Side-chain swaps in a minibinder against an HpcH/HpaI aldolase/citrate lyase domain-containing protein

The surface covered by the binder consists of an exposed β-strand, a neighbouring helix and arginine-rich loops of the target, a bacterial HpcH/HpaI aldolase/citrate lyase domain-containing protein. Nothing is measured in a laboratory: structures and outcomes alike are computed.

Target sequence: MSDKRKRPRRVQLAVPGSNERMMAKAAASRADHVFLDLEDAVAPNAKLEARDKVVHALNTLDWRGKTRCVRINDLHTKYAHDDIIRVVEGARGRTGHVGAM

Starting 92-residue minibinder: MKTLIFQLILETDDDLIEFTSTRFPVPEGEDEDEVVEETFDYELESAKTIMKDVVKLLDPDDKLVLYLRYEDDDEEDALWSAEYNRVPAVAN

This is the structural model for those sequences.
């Protein structure tokens, strides 16, 4: 009865969390919902670096008017906890001294 | 082919940040309710462990909701949800 009200009508853009240029383009785009991907789009040896790049992008790019989504690694992996914690701690403007410029 | 996700939504004063887990497919021919329950049981303890730390980082007015839902559904149609509020860091 109300199954298609919101999500399929949003313009979504998914970009690798390891690619700073693509994240900057996403923030400047018309997309309503931007996926910063730490999972499939990021090689295992780049996942920690990508997390830091995502936090930096969230703090330094203009995301007004957009829903920001971070696709995290599986909750059972050693990455998932800090995928969430570092973003919450560092990207919401708290005085946790994230690497904001 | 339906796909399940855990989704965490953090709503702050004038901002919204979402976290989306890996996708869990629901195979054709399976008992859908059993697959959902198994996925929930499989992920729940990991989710709870993470949430214990996230709630310490919230501001007083933040709203944090964890959903188990089909990827194609909206949050209001979630199969399960839990709301979390700030836990005072020094309250013991």

Each step is compared with the parent sequence, the best design up to that point. Residues belong to the binder unless marked as the target's.

Step 1 is D15->E/T22->Y/D73->Q. D15 forms a salt bridge with target R68, T22 hydrogen-bonds to target E39, and D73 grazes target R7. When these swaps are introduced, predicted binding declines. E15 keeps the bridge, but Y22 only rests on target D74, so the lost hydrogen bond may contribute.

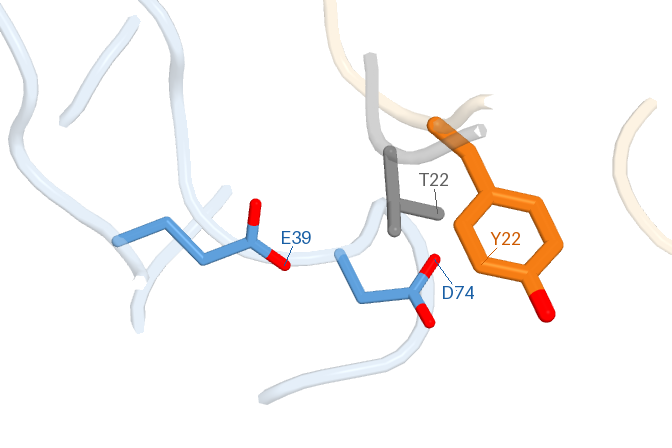
T22->Y near target E39 and D74, with the old side chain gray, the new one orange and target residues blue. Throughout, dashed lines are the polar contacts of just the one model drawn; a bond that most other predictions lack is treated as absent in the text.

Step 2 is Y42->N/I50->T/E76->P. Helix residues Y42 and I50 lie against target H76 and target A80, H81 and I84, respectively; E76 has no stable contact. The mutant shows diminished predicted binding. The pose shifts, N42 loses its partner and T50 hydrogen-bonds to target H81, probably a poor trade for two larger packing groups.

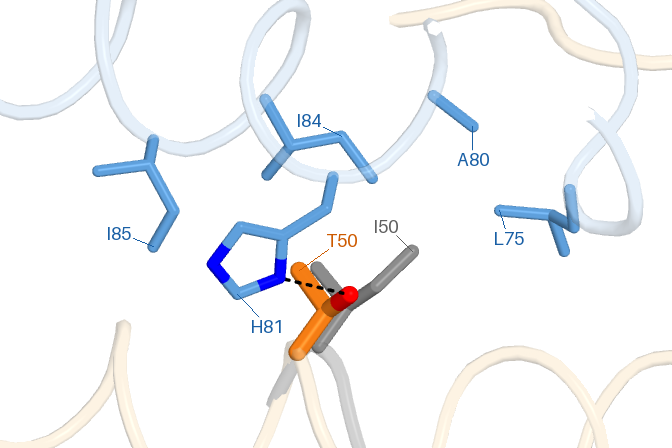
I50->T with target L75, A80, H81, I84 and I85.

Step 3 is L10->E/R23->M. L10, in the first strand, touches target V88, and R23 sits near the like-charged target R71. The variant's modelled hold is weaker. E10 gains salt bridges to target R92 and R94, which apparently do not replace the nonpolar contact; M23 has no steady partner.

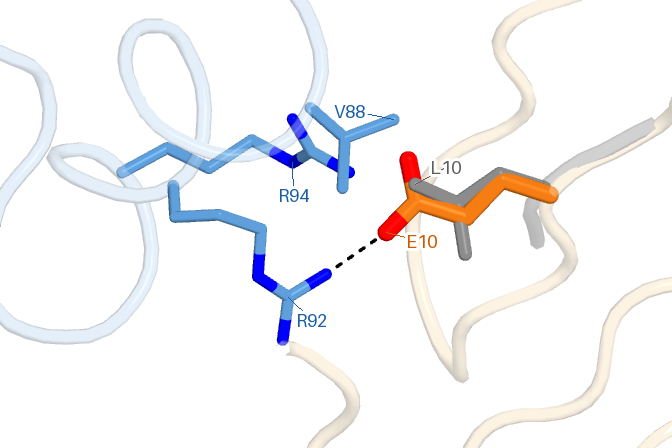
L10->E with target V88, R92 and R94.

Step 4 is Y42->H/L58->Q. Y42 packs and hydrogen-bonds with target H76, while L58 skims target R92. The predicted affinity trails that of the parent sequence. Q58 remains peripheral and H42 hardly reaches target H76, suggesting that the longer tyrosine fits better.

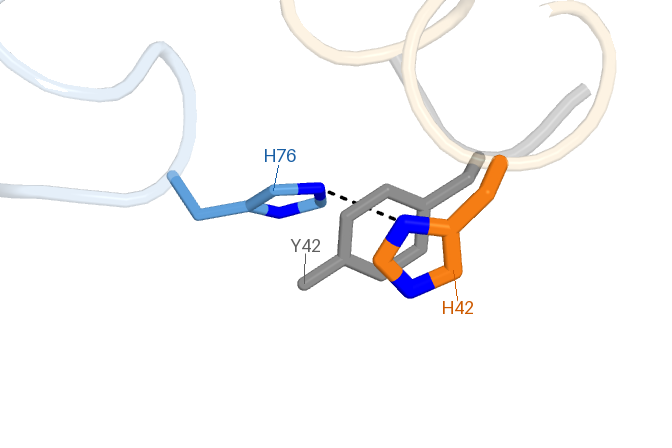
Y42->H beside target H76.

Step 5 is D53->A/L57->I. On the helix, D53 hydrogen-bonds to target H81, and L57 covers target I85, V88 and E89, with a backbone hydrogen bond to target R92. With these in place, the binder is predicted to underperform the parent sequence. Packing persists, but both hydrogen bonds disappear, a plausible cause.

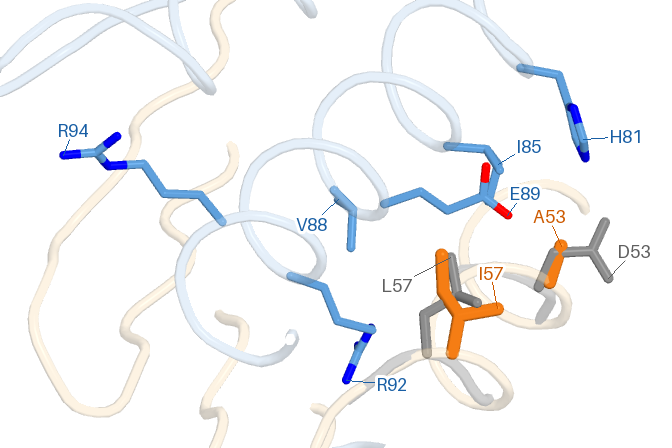
L57->I/D53->A with target H81, I85, V88, E89 and R92.

Step 6 is L57->D/E76->Q, changing the same helix-covering leucine and a loop residue without stable contacts. Once the swaps are made, the computed interaction is severely undermined. No reliable pose emerges, so new contacts cannot be assigned, but a carboxylate probably suits neither the target's nonpolar I85 and V88 nor its acidic E89.

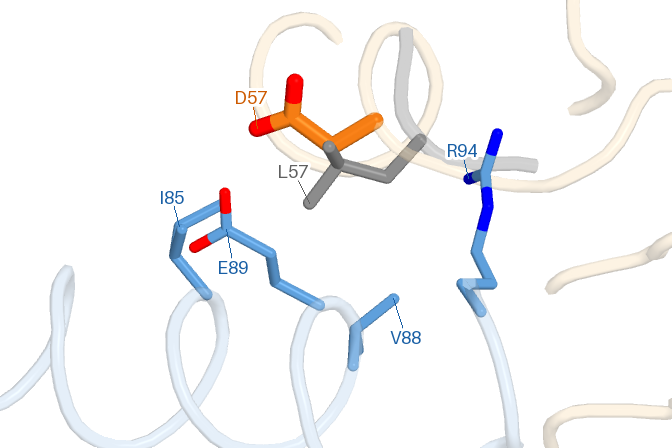
L57->D, laid onto the parent's pose, with target I85, V88, E89 and R94.

Step 7 is F24->V/V54->M. F24 has no lasting contact, and V54 meets target I85. Predicted binding declines on introducing the pair. M54 also reaches target I84 and V88, yet T22 and Y42 lose hydrogen bonds. The added bulk may disturb the fit, although F24 could matter to the binder's fold.

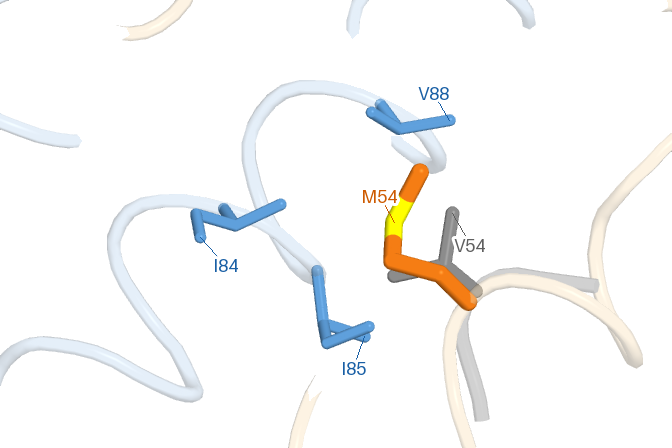
V54->M with target I84, I85 and V88.

Step 8 is I50->T/D59->A. I50 sits against the target helix, and loop residue D59 pairs with target R92. Modelled binding is diminished in this mutant. The salt bridge goes, and T50 again hydrogen-bonds to target H81 while D53 ceases to. Threonine may compete for the histidine while supplying less nonpolar surface.

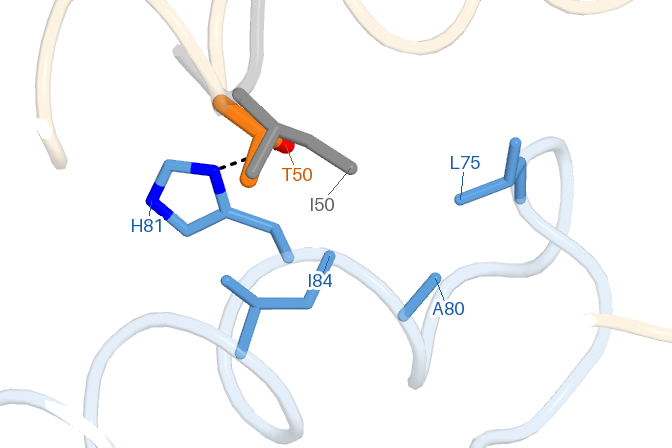
I50->T with target L75, A80, H81 and I84.

Step 9 is E71->K/D74->S, both in a loop. E71 has no steady partner, and D74 pairs with target R5. The variant's predicted hold is essentially unchanged. Neither new residue engages the target, so this outlying salt bridge seems dispensable.

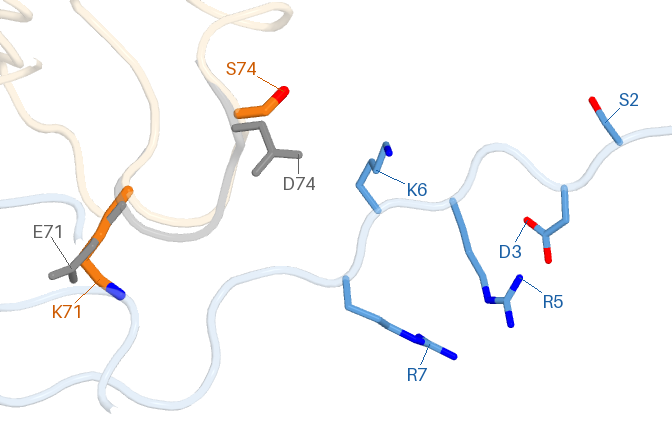
D74->S/E71->K near target R5, K6 and R7.

Step 10 is E43->K/E71->W. E43, on the helix, touches target L75 close to the like-charged target D74; E71 is unengaged. The expected affinity roughly equals that of the parent sequence, which is retained. K43 bridges to target D74 and W71 meets target R9, gains perhaps offset by Y42 losing its hydrogen bond.

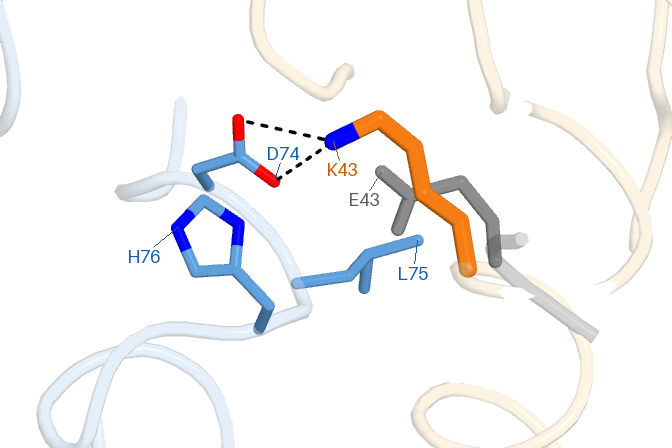
E43->K with target D74, L75 and H76.

Step 11 is R23->Q/R69->M. R23, in the second strand, lies near target R71, and R69, in the third, has no stable contact. With both in place, the binder is predicted to outperform the parent sequence, and it becomes the new parent. Q23 just brushes target R71, and E75 gains a salt bridge to target R7. Removing two positive charges probably eases repulsion from this basic surface, though removing R23 in step 3, alongside L10->E, brought no net gain.

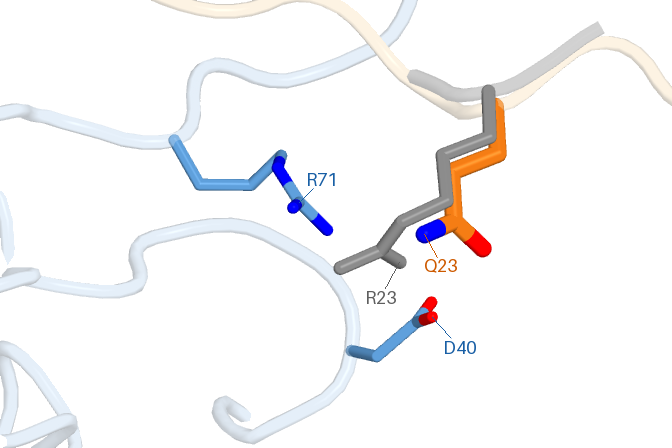
R23->Q near target D40 and R71.

Step 12 is V54->I/L57->D/E75->D. V54 and L57 share target I85, and E75 pairs with target R7. Once these are made, the modelled interaction is greatly undermined. The pose shifts, D57 leaves target V88 and E89 and hydrogen-bonds to target H81, and D75 loses the bridge. Aspartate at 57, shared with step 6, is the likeliest cause.

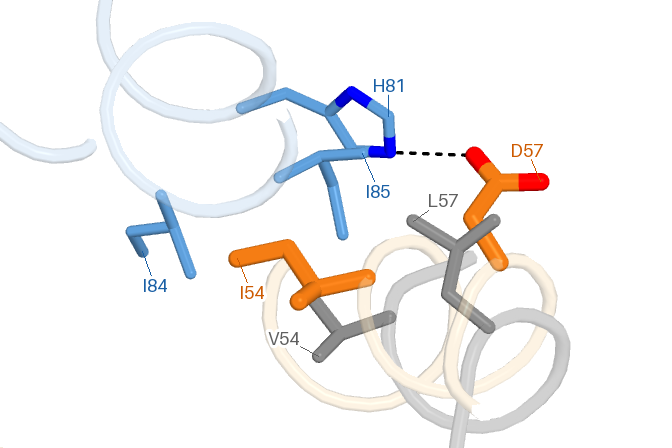
L57->D/V54->I with target H81, I84 and I85, the parent binder laid onto the variant's pose.

Step 13 is E18->V/S21->D/E43->N. E18 pairs its backbone with target R68 and V70 and forms a salt bridge with target R7; S21 grazes target R71 and I72; E43 remains near target D74. When these swaps enter, predicted binding improves, and all three are carried forward. The strand slips by one residue, so I17 and F19 now make backbone bonds to target R68, V70 and I72. V18 meets target V88, D21 bridges to target R10, and N43 hydrogen-bonds to target H76. Each suits its new surroundings, but their contributions cannot be separated.

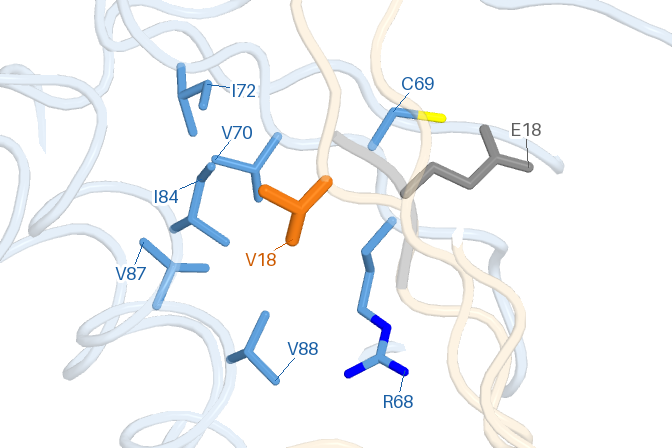
E18->V with target R68, V70, I72, I84, V87 and V88.

Step 14 is T20->Y/I50->Y/D53->Y. T20 lies on target I72 and L75, I50 on target L75, A80 and H81, and D53 hydrogen-bonds to target H81. The mutant's computed binding is sharply diminished. Y20 loses contact, Y50 reaches target I72, and Y53 makes no hydrogen bond. F6 and L8 also lose their packing, suggesting that the rings crowd the interface.

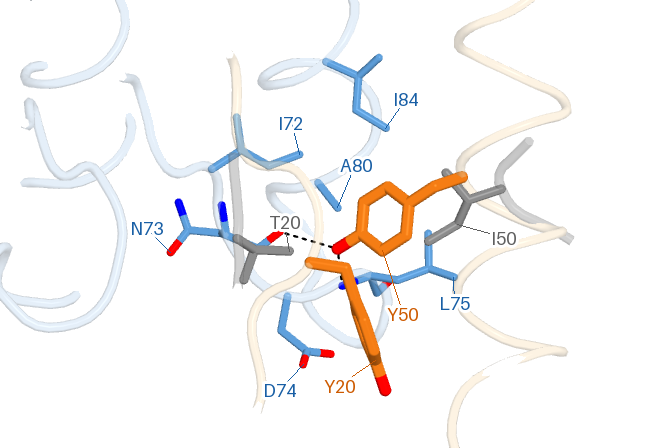
I50->Y/T20->Y with target I72, L75, A80 and I84, the parent binder laid onto the variant's pose.

Step 15 is F6->W/T12->V/Y42->K, at residues touching target L75, R92 and H76, respectively. The variant's predicted hold is much weaker. Each keeps its partner, but the pose shifts, with V18 pairing to target R68 and D14 losing its bonds to that arginine. The earlier strand alignment seems to return; the contacts do not show which swap is responsible.

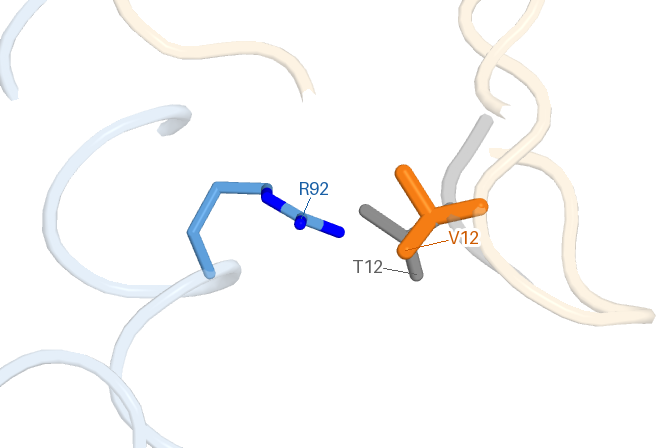
T12->V beside target R92, the parent binder laid onto the variant's pose.

Step 16 is I17->R/T20->I/Q23->F. I17 pairs with the target strand and touches target T67 and C69, T20 meets target I72 and L75, and Q23 skims target R10. The predicted affinity about equals that of the parent sequence, which stays. R17 keeps the backbone bonds and I20 the packing, while F23 is peripheral. Position 17 probably tolerates change because it binds largely through its backbone.

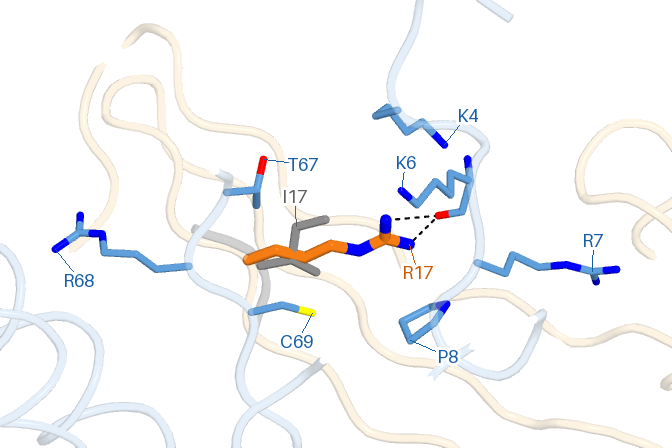
I17->R with target R7, P8, T67, R68 and C69.

Step 17 is L8->W/D14->Y/F19->L. L8 touches target I84, D14 holds target R68 by a salt bridge and a backbone bond, and F19 pairs with target V70 and I72 while contacting target P8 and R71. With these in place, the binder is predicted to fall far below the parent sequence. The pose shifts, W8 spreads onto target I72 and L75, Y14 leaves the arginine, and L19 loses its backbone bonds. Disrupted strand pairing is a likely cause.

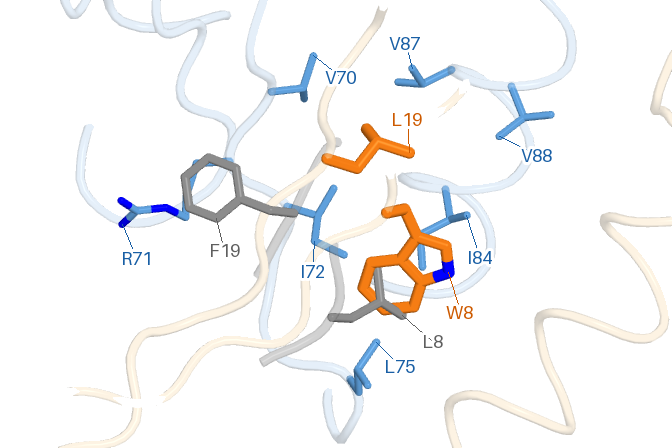
F19->L/L8->W with target V70, R71, I72, L75, I84 and V87.

The best design comes from step 13 and carries E18->V/S21->D/R23->Q/E43->N/R69->M. Its interface is confidently modelled, and its predicted binding is far better than that of the start.

Final sequence: MKTLIFQLILETDDDLIVFTDTQFPVPEGEDEDEVVEETFDYNLESAKTIMKDVVKLLDPDDKLVLYLMYEDDDEEDALWSAEYNRVPAVAN

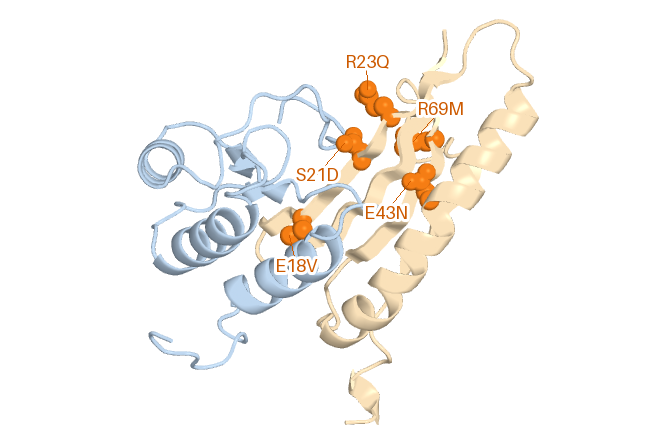
The final complex, with the target pale blue, the binder pale orange and side chains differing from the start as orange spheres.

Because every step combines swaps, preferences at single positions are inferences. The predictions favor a strand whose residues 15, 17 and 19 pair through the backbone with target R68, V70 and I72. Beside it, they favor moderately sized nonpolar side chains, L8, L10, V18, I50, V54 and L57, against the target's L75 and its A80 to V88 helix surface, with threonine or isoleucine at 20. Y42, N43 and D53 supply packing and hydrogen bonds to target H76 and H81. At the rim, the models favor acidic D14, D21, D59 and E75 facing target R68, R10, R92 and R7, and neutral residues at 23 and 69. They disfavor carboxylates at 10 and especially 57, threonine at 50, and large aromatic rings crowded into the packed centre, even where these create new contacts.